Reshaping a helical minibinder against a proteasome beta subunit

Our target is a proteasome subunit beta from Spirotrichea, with this sequence: MDSIFGICGKDWVVVACDTAVNRSIFTLKHDDDKILSLNTNKVLACSGEQTDRYQFSNYIQKNLELQAYLTGHELSIEASAQYMRTELAKALRKAPYQVNCLIGGFDHLNGEAKLFWMDYFGTLQQVTKGAHGYAGYFVNSVLDNNYQVNMTLEDGINTLKKCIVELKTRFIMNQPTFIGKIVTKEGIRVINLTE

The starting design is a minibinder of 86 residues: SRALKKLKTNLELANFYLSLALYGDDDDEDVLEIVDELMEEAKENRKELLKEIKDNDEDDELIEMLDNYFKIIQEDKERFKRKKRR

Co-folded model of the target and the binder:
Amino acid sequence: MDSIFGICGKDWVVVACDTAVNRSIFTLKHDDDKILSLNTNKVLACSGEQTDRYQFSNYIQKNLELQAYLTGHELSIEASAQYMRTELAKALRKAPYQVNCLIGGFDHLNGEAKLFWMDYFGTLQQVTKGAHGYAGYFVNSVLDNNYQVNMTLEDGINTLKKCIVELKTRFIMNQPTFIGKIVTKEGIRVINLTE
Amino acid sequence: SRALKKLKTNLELANFYLSLALYGDDDDEDVLEIVDELMEEAKENRKELLKEIKDNDEDDELIEMLDNYFKIIQEDKERFKRKKRR
Repeated sequence: MDSIFGICGKDWVVVACDTAVNRSIFTLKHDDDKILSLNTNKVLACSGEQTDRYQFSNYIQKNLELQAYLTGHELSIEASAQYMRTELAKALRKAPYQVNCLIGGFDHLNGEAKLFWMDYFGTLQQVTKGAHGYAGYFVNSVLDNNYQVNMTLEDGINTLKKCIVELKTRFIMNQPTFIGKIVTKEGIRVINLTE
Repeated sequence: SRALKKLKTNLELANFYLSLALYGDDDDEDVLEIVDELMEEAKENRKELLKEIKDNDEDDELIEMLDNYFKIIQEDKERFKRKKRR
């Protein structure tokens, strides 16, 4: 199971993922890979086929890093989302990536945080909250019922913790842990959502 | 405005692809096709933007800046074509 979900306020965004896979304790130390840093002010989480997920996310990350190195400017969150859609669409003609994605970041020009939702068909939407994976059916209701205009970062984190409570009641055989990455104007930081 | 946001995004992405192709040792055959599509979309966004703006100094500076960006992208596209032929 791979669950990714996120929530976006005015000047903050949090993207979260589960760390639980069939390997229990070992997966806690490897699951930072589900939420990659893109440059200094964006994060990417992908769900779907494991090899495709890894290959797509690393490909996107490496090219964004290379372009920033070559030009001295990081690609904006909106253009990064469109880049991902363009690459996904390009791959459909040869070897499709079976991935669904959340990309969150901070737009320094407008002083705003943004969250984009993309499915493997190349549907791309800016959203205030969203989810992918099997858990999406359970957490979307929690997100919808708890989202408020002008939420603080603390409110957003508490909403994600409510999503985690809901997920734990649905997956009682394995008690997964969850991590998040927060993006603000100050950058990216990691948060343990289980504690 | 919506037209301006789309215009900026399309130009930014076109420049992104050309930068990787010119300086990143990227031999992707699809770059010119992708850039051409993005630039055609940008031209349509520019037409829509012109319908929204008023004749004032701030809008004139914006259009001039965007037109310079179109020129830079076109020059980089021609540079990539020459590099690929060698």

The site is a largely helical surface of the target, running from about N63 to K94, with L75 and S76 in a connecting loop. The binder lays its first helix across it, presenting T9, E12, L13, F16, Y17, L20 and Y23, while D28 in the following loop and D30 and I34 in the second helix reach the region around the target's T86 and K90.

All the structures and binding effects here are computed estimates, and it would take experiments to confirm them. Each mutant is built on the current lead, meaning the best design so far, and compared with it. Changes always refer to the binder.

We begin with F16S/D28T. As long as this pair is included, the binder is predicted to fall far short of the starting design. The ring of F16 lies against the target's N63, L64, Q67, L75 and Y83. Serine hydrogen-bonds to Q67 and still reaches L75, but loses the rest. T28 also gives up the salt bridge that D28 made to the target's K90. Nearby, the binder's D26 finds a hydrogen bond to the target's N63, and D30 moves from K90 to R93. These new polar contacts apparently cannot compensate, though we cannot divide the loss between the two changes.

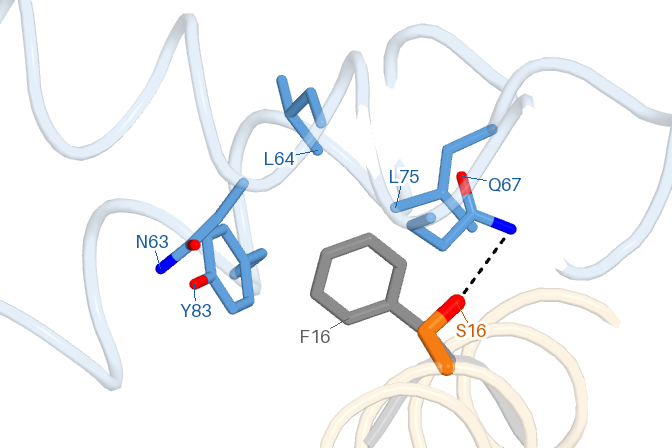
F16S beside the target's N63, L64, Q67, L75 and Y83, with the old side chain in gray, the new one in orange and target residues in blue. Here and below, any dashes link polar atoms that lie close in one sampled model; a bond that most other predictions lack is treated as absent in the text.

Next is E12Q/L13S/Y17A. Per the model, binding moves sharply downward, and the binder no longer has a dependable position on the target. In the current lead, E12 hydrogen-bonds to the target's S76, including its backbone, L13 rests on Q82 and Y83, and Y17 covers Y83 and T86 while hydrogen-bonding to E87. Serine and alanine are much shorter than what they replace, so the target's Y83 probably loses much of its cover.

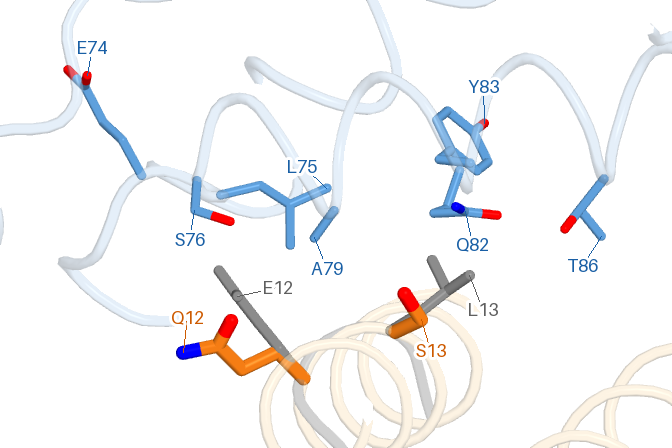
E12Q and L13S, overlaid on the earlier pose, near the target's L75, S76, Q82 and Y83.

The T9N/L13F/F16L mutant should bind far less avidly than the current lead, and the model cannot place it with confidence. T9 normally sits against the target's A79 and Q82, and asparagine makes that spot more polar. The other changes swap a leucine and a phenylalanine, keeping the face oily while moving its bulk. That suggests shape matters as well as hydrophobicity, although no single change is isolated.

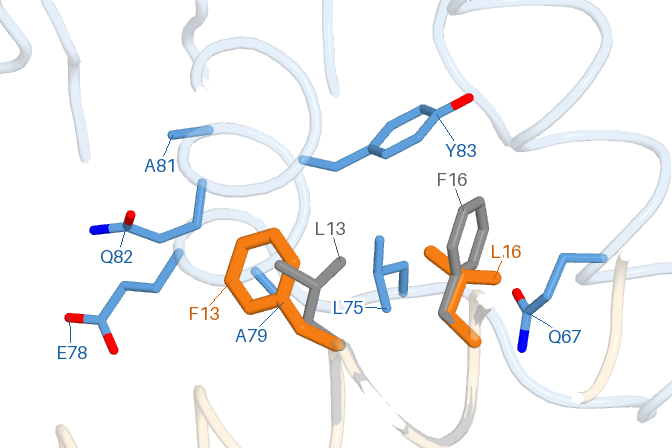
F16L and L13F, overlaid on the earlier pose, near the target's Q67, L75, Q82 and Y83.

Now take T9V/Y17A/L20D. Its predicted affinity seems much lower than the current lead's, with no reliable binding mode. Valine is close to threonine in shape, but alanine again removes the ring and hydroxyl of Y17. Aspartate puts a charge where L20 nestles against the target's N63, L66 and Q67, and shielding a charge from water without a partner is usually costly.

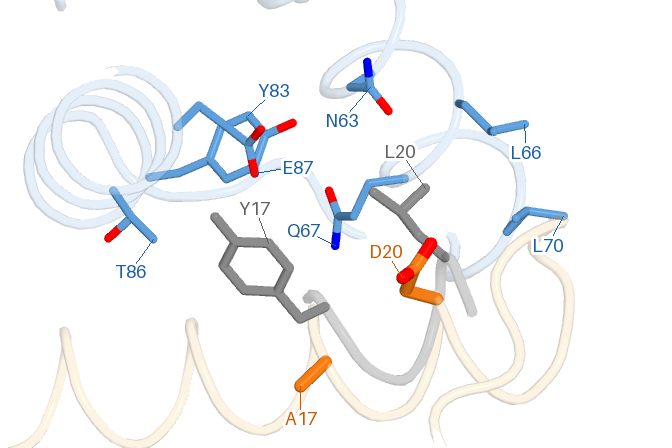
L20D and Y17A with the target's N63, L66, Q67, Y83, T86 and E87.

The short version for L20T/G24W: likely much worse binding. Threonine only grazes the target's N63, L66 and Q67, where leucine sat snugly. One turn along the helix, G24 hardly reached the target's L70, and tryptophan now leans on L66. Perhaps added bulk next door cannot replace the fit at position 20, or perhaps the tryptophan brings a cost of its own.

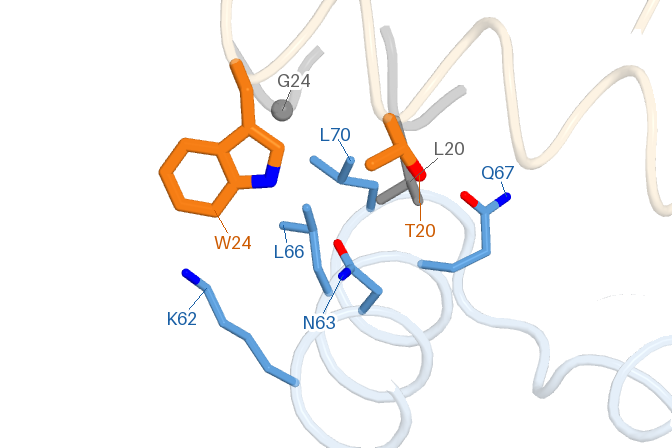
L20T and G24W with the target's N63, L66, Q67 and L70.

With L13I/F16Y/G24V included, the binder is expected to underperform the current lead by a wide margin, and its placement becomes uncertain. These look like modest changes. But isoleucine branches closer to the backbone than the leucine that fits the target's Q82 and Y83, and tyrosine adds a hydroxyl to a ring surrounded by target side chains, L64 and L75 among them. Valine adds bulk near L70. Any of these could disturb the fit.

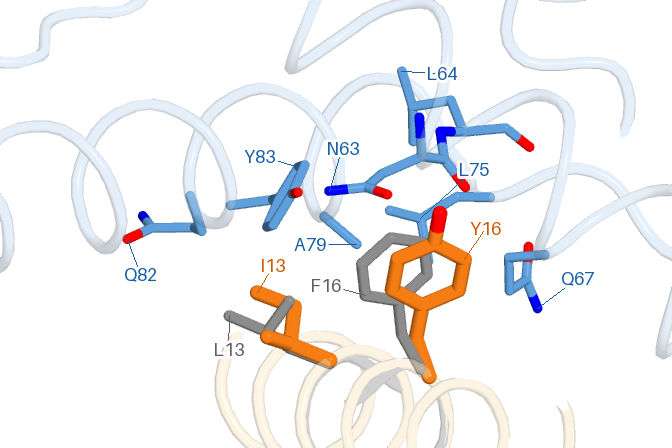
F16Y and L13I, overlaid on the earlier pose, near the target's L64, Q67, L75, Q82 and Y83.

Then we have F16E on its own. Modelled binding drops steeply relative to the current lead, and no convincing complex emerges. Here the loss belongs to one position. A carboxylate replaces the ring that met the target's L64, L75 and Y83, and the likely explanation is that this patch needs a broad nonpolar surface and has little to offer a negative charge.

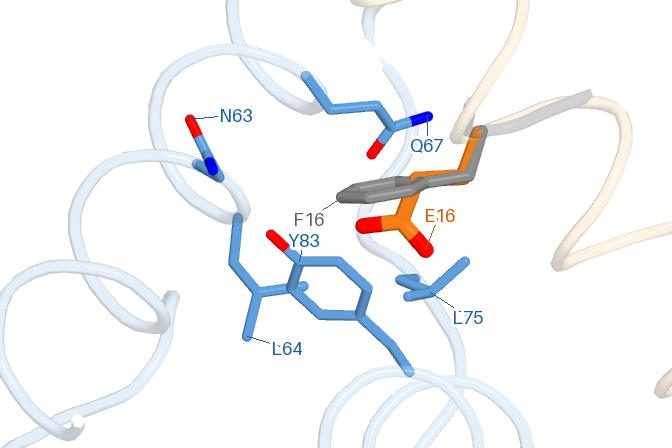
F16E, overlaid on the earlier pose, among the target's N63, L64, Q67, L75 and Y83.

The G24K mutant is predicted to bind more avidly than the current lead. Glycine had no side chain to offer, whereas lysine reaches out and hydrogen-bonds to the target's N63. The binder's Y23 also gains contact with the target's L66, and D30 forms a salt bridge with R93. A long, flexible, polar side chain plausibly suits this edge of the site, and replacing glycine may also steady the helix. We carry G24K forward in the current lead.

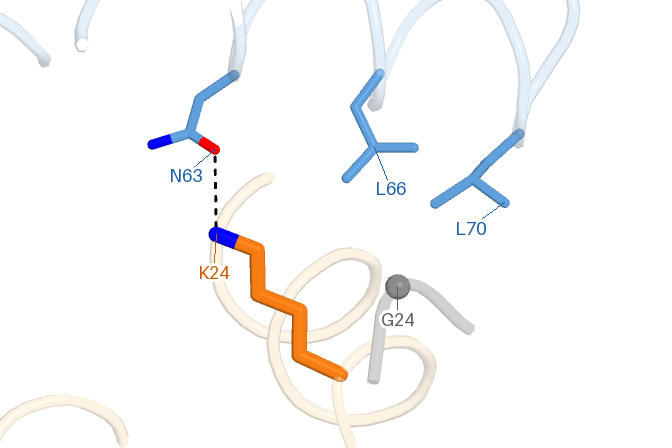
G24K with the target's N63, L66 and L70.

For T9M/L13F/I34K, computed affinity appears far lower than the current lead's, and the model finds no trustworthy arrangement. T9, now against the target's E78 and A79, becomes longer, and L13 again becomes a ring beside Q82 and Y83. In the second helix, lysine replaces the isoleucine resting on the target's T86, bringing positive charge toward the region of K90. Crowding and repulsion are both possible causes.

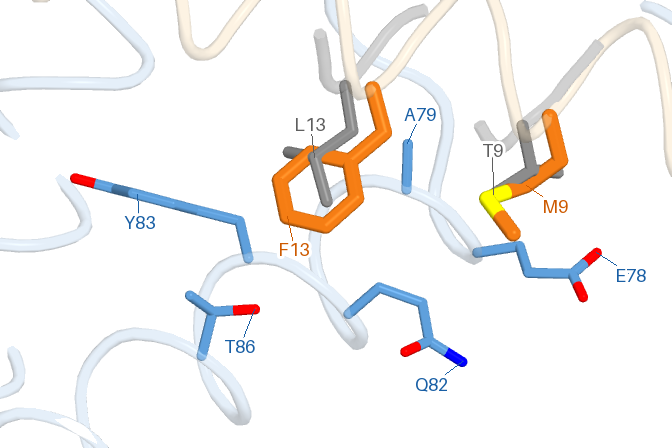
L13F and T9M with the target's E78, A79, Q82 and Y83.

The short prediction for K8R/L13A/S19T: much worse binding, with no well-defined pose. K8 only brushes the target's L109, and S19 only brushes L70 and T71, so both changes are peripheral and chemically mild. L13A strips away most of the side chain that meets the target's Q82 and Y83. That makes it the natural suspect, though it is not tested alone.

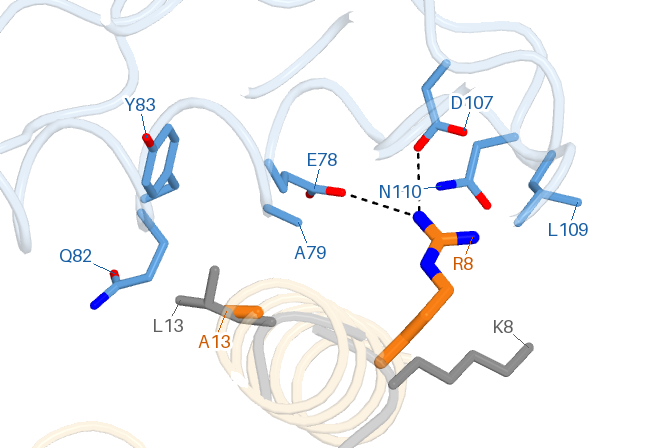
L13A and K8R with the target's Q82, Y83 and L109.

As long as E12Q/S19N/E33A is included, the binder is predicted to underperform the current lead. Glutamine keeps a hydrogen bond to the target's S76, but loses glutamate's bond to the backbone there and its close fit against L75 and A79. A carboxylate is a good acceptor for a backbone NH, which may explain the preference. N19 remains as distant from the target's L70 and T71 as serine was, and A33 drops a faint contact with R93, which could also contribute.

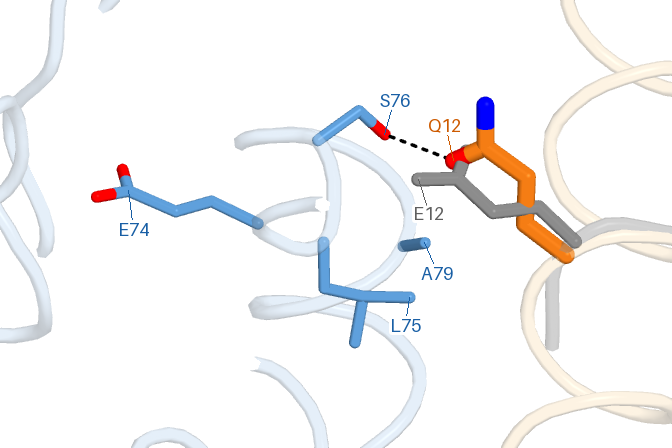
E12Q with the target's E74, L75, S76 and A79.

After F16Y/D28L, the model has binding moving far below the current lead, without a settled binding mode. Leucine cannot make D28's salt bridge to the target's K90, and tyrosine again brings a hydroxyl into the space bounded by N63, L64, Q67, L75 and Y83. Both mutants carrying F16Y fare badly, which hints that there is little room for that oxygen, but each has other changes too.

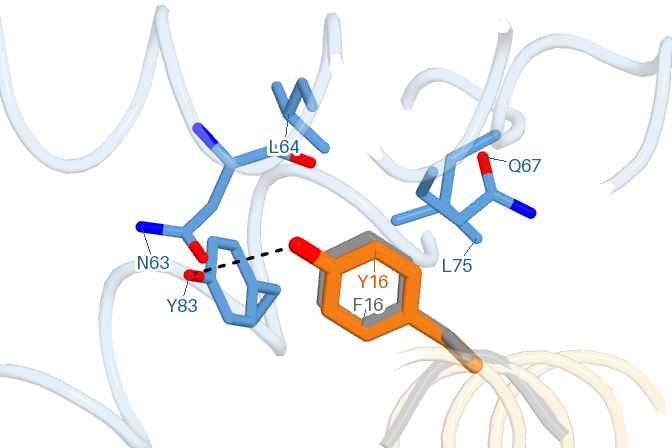
F16Y among the target's N63, L64, Q67, L75 and Y83.

The L20N mutant should, by the model, bind much less avidly than the current lead. Asparagine is close to leucine in size, yet it only skims the target's N63, L66, Q67 and L70. The binder's K24 gains contact with L66, without rescuing the result. Taken with the aspartate and threonine mutants, this single change argues that position 20 needs a nonpolar side chain, even though some of its neighbours are polar.

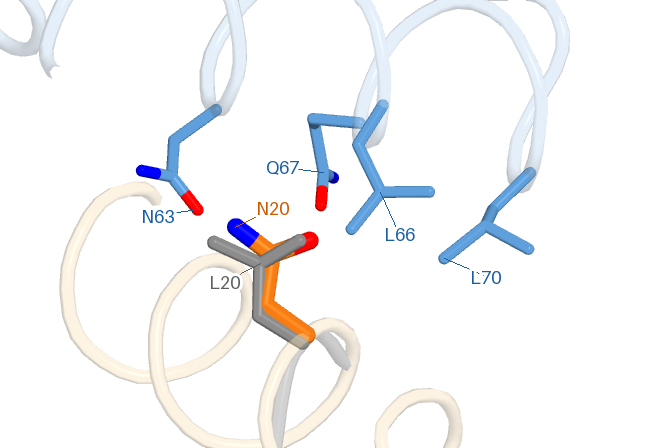
L20N with the target's N63, L66, Q67 and L70.

Seemingly, K5N/S19T has higher predicted affinity than the current lead. Threonine's extra methyl group turns a marginal contact with the target's L70 into a close one. K5 had a salt bridge to the target's E78 but also sat near the like charge of K114. Asparagine sheds both and just brushes N110. The link from the binder's D30 to R93 also drops out. Better packing, less repulsion or both could explain the gain. We keep both changes in the current lead.

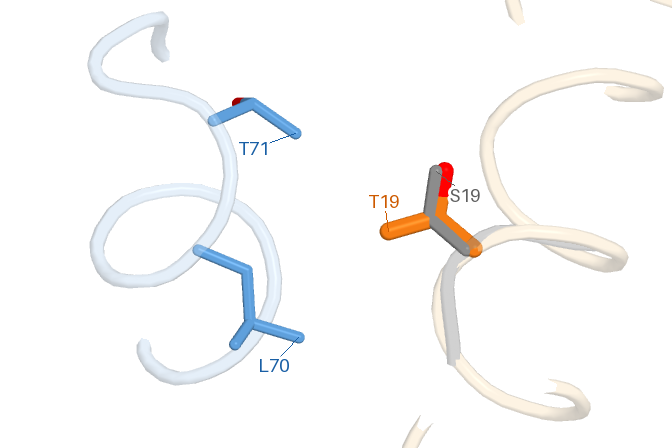
S19T with the target's L70 and T71.

The short version for V35I/N68S/I72K: likely better binding. Position 35 lies in the second helix and positions 68 and 72 in the third, and none has a lasting contact with the target before or after. The only difference noted at the interface is that the binder's D30 stops resting on the target's K90. The contacts do not explain this gain, though an effect on the binder's own fold is possible. These changes are kept as well.

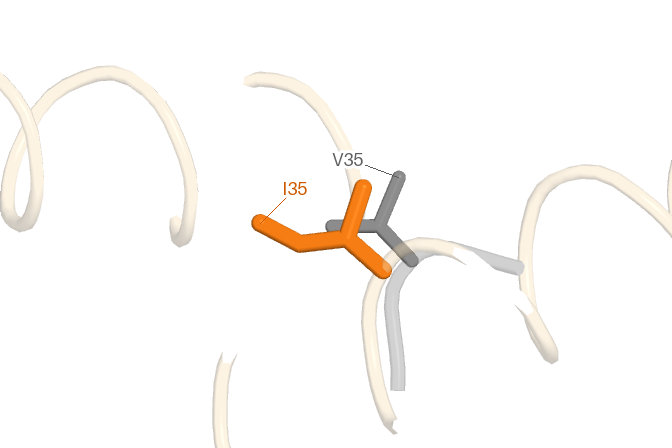
V35I, with no target residue close enough to be drawn.

That gives us the best design overall, K5N/S19T/G24K/V35I/N68S/I72K. It is predicted to bind far better than the starting design, with a confidently modelled interface. Its sequence is: SRALNKLKTNLELANFYLTLALYKDDDDEDVLEIIDELMEEAKENRKELLKEIKDNDEDDELIEMLDSYFKKIQEDKERFKRKKRR

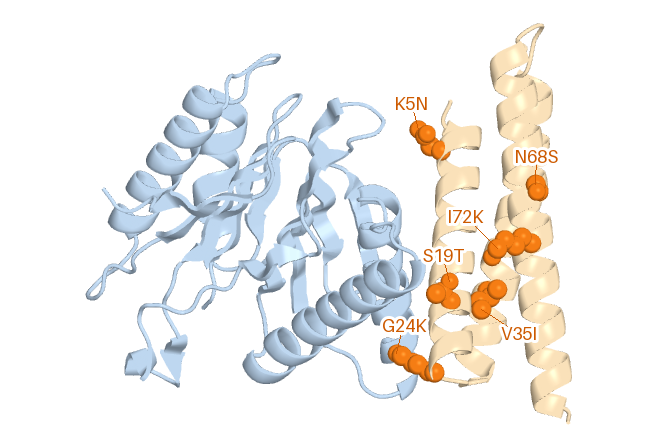
The final complex, with the target in pale blue, the binder in pale orange and the side chains that differ from the start as orange spheres.

So what does this target want? The predictions favor a helix with phenylalanine at 16 against the target's L64, L75 and Y83, and leucine at 20 against N63, L66 and Q67. Single changes support both positions. With less direct evidence, they favor leucine at 13 and tyrosine at 17 around the target's Y83, with the tyrosine hydrogen-bonding to E87, and glutamate at 12 to engage S76. In the final model, the binder's T9 lies against A79, Y23 against L66 and L70, and I34 against T86, while D30 again pairs with R93.

The predicted gains come outside that core: a lysine at 24 reaching the target's N63, and, as a pair, threonine at 19 beside L70 with a neutral residue at 5. The predictions argue against small, polar or charged replacements at 16 and 20, and, more tentatively, against shrinking 13 or 17, reshaping the leucine at 13, or adding a hydroxyl to the ring at 16.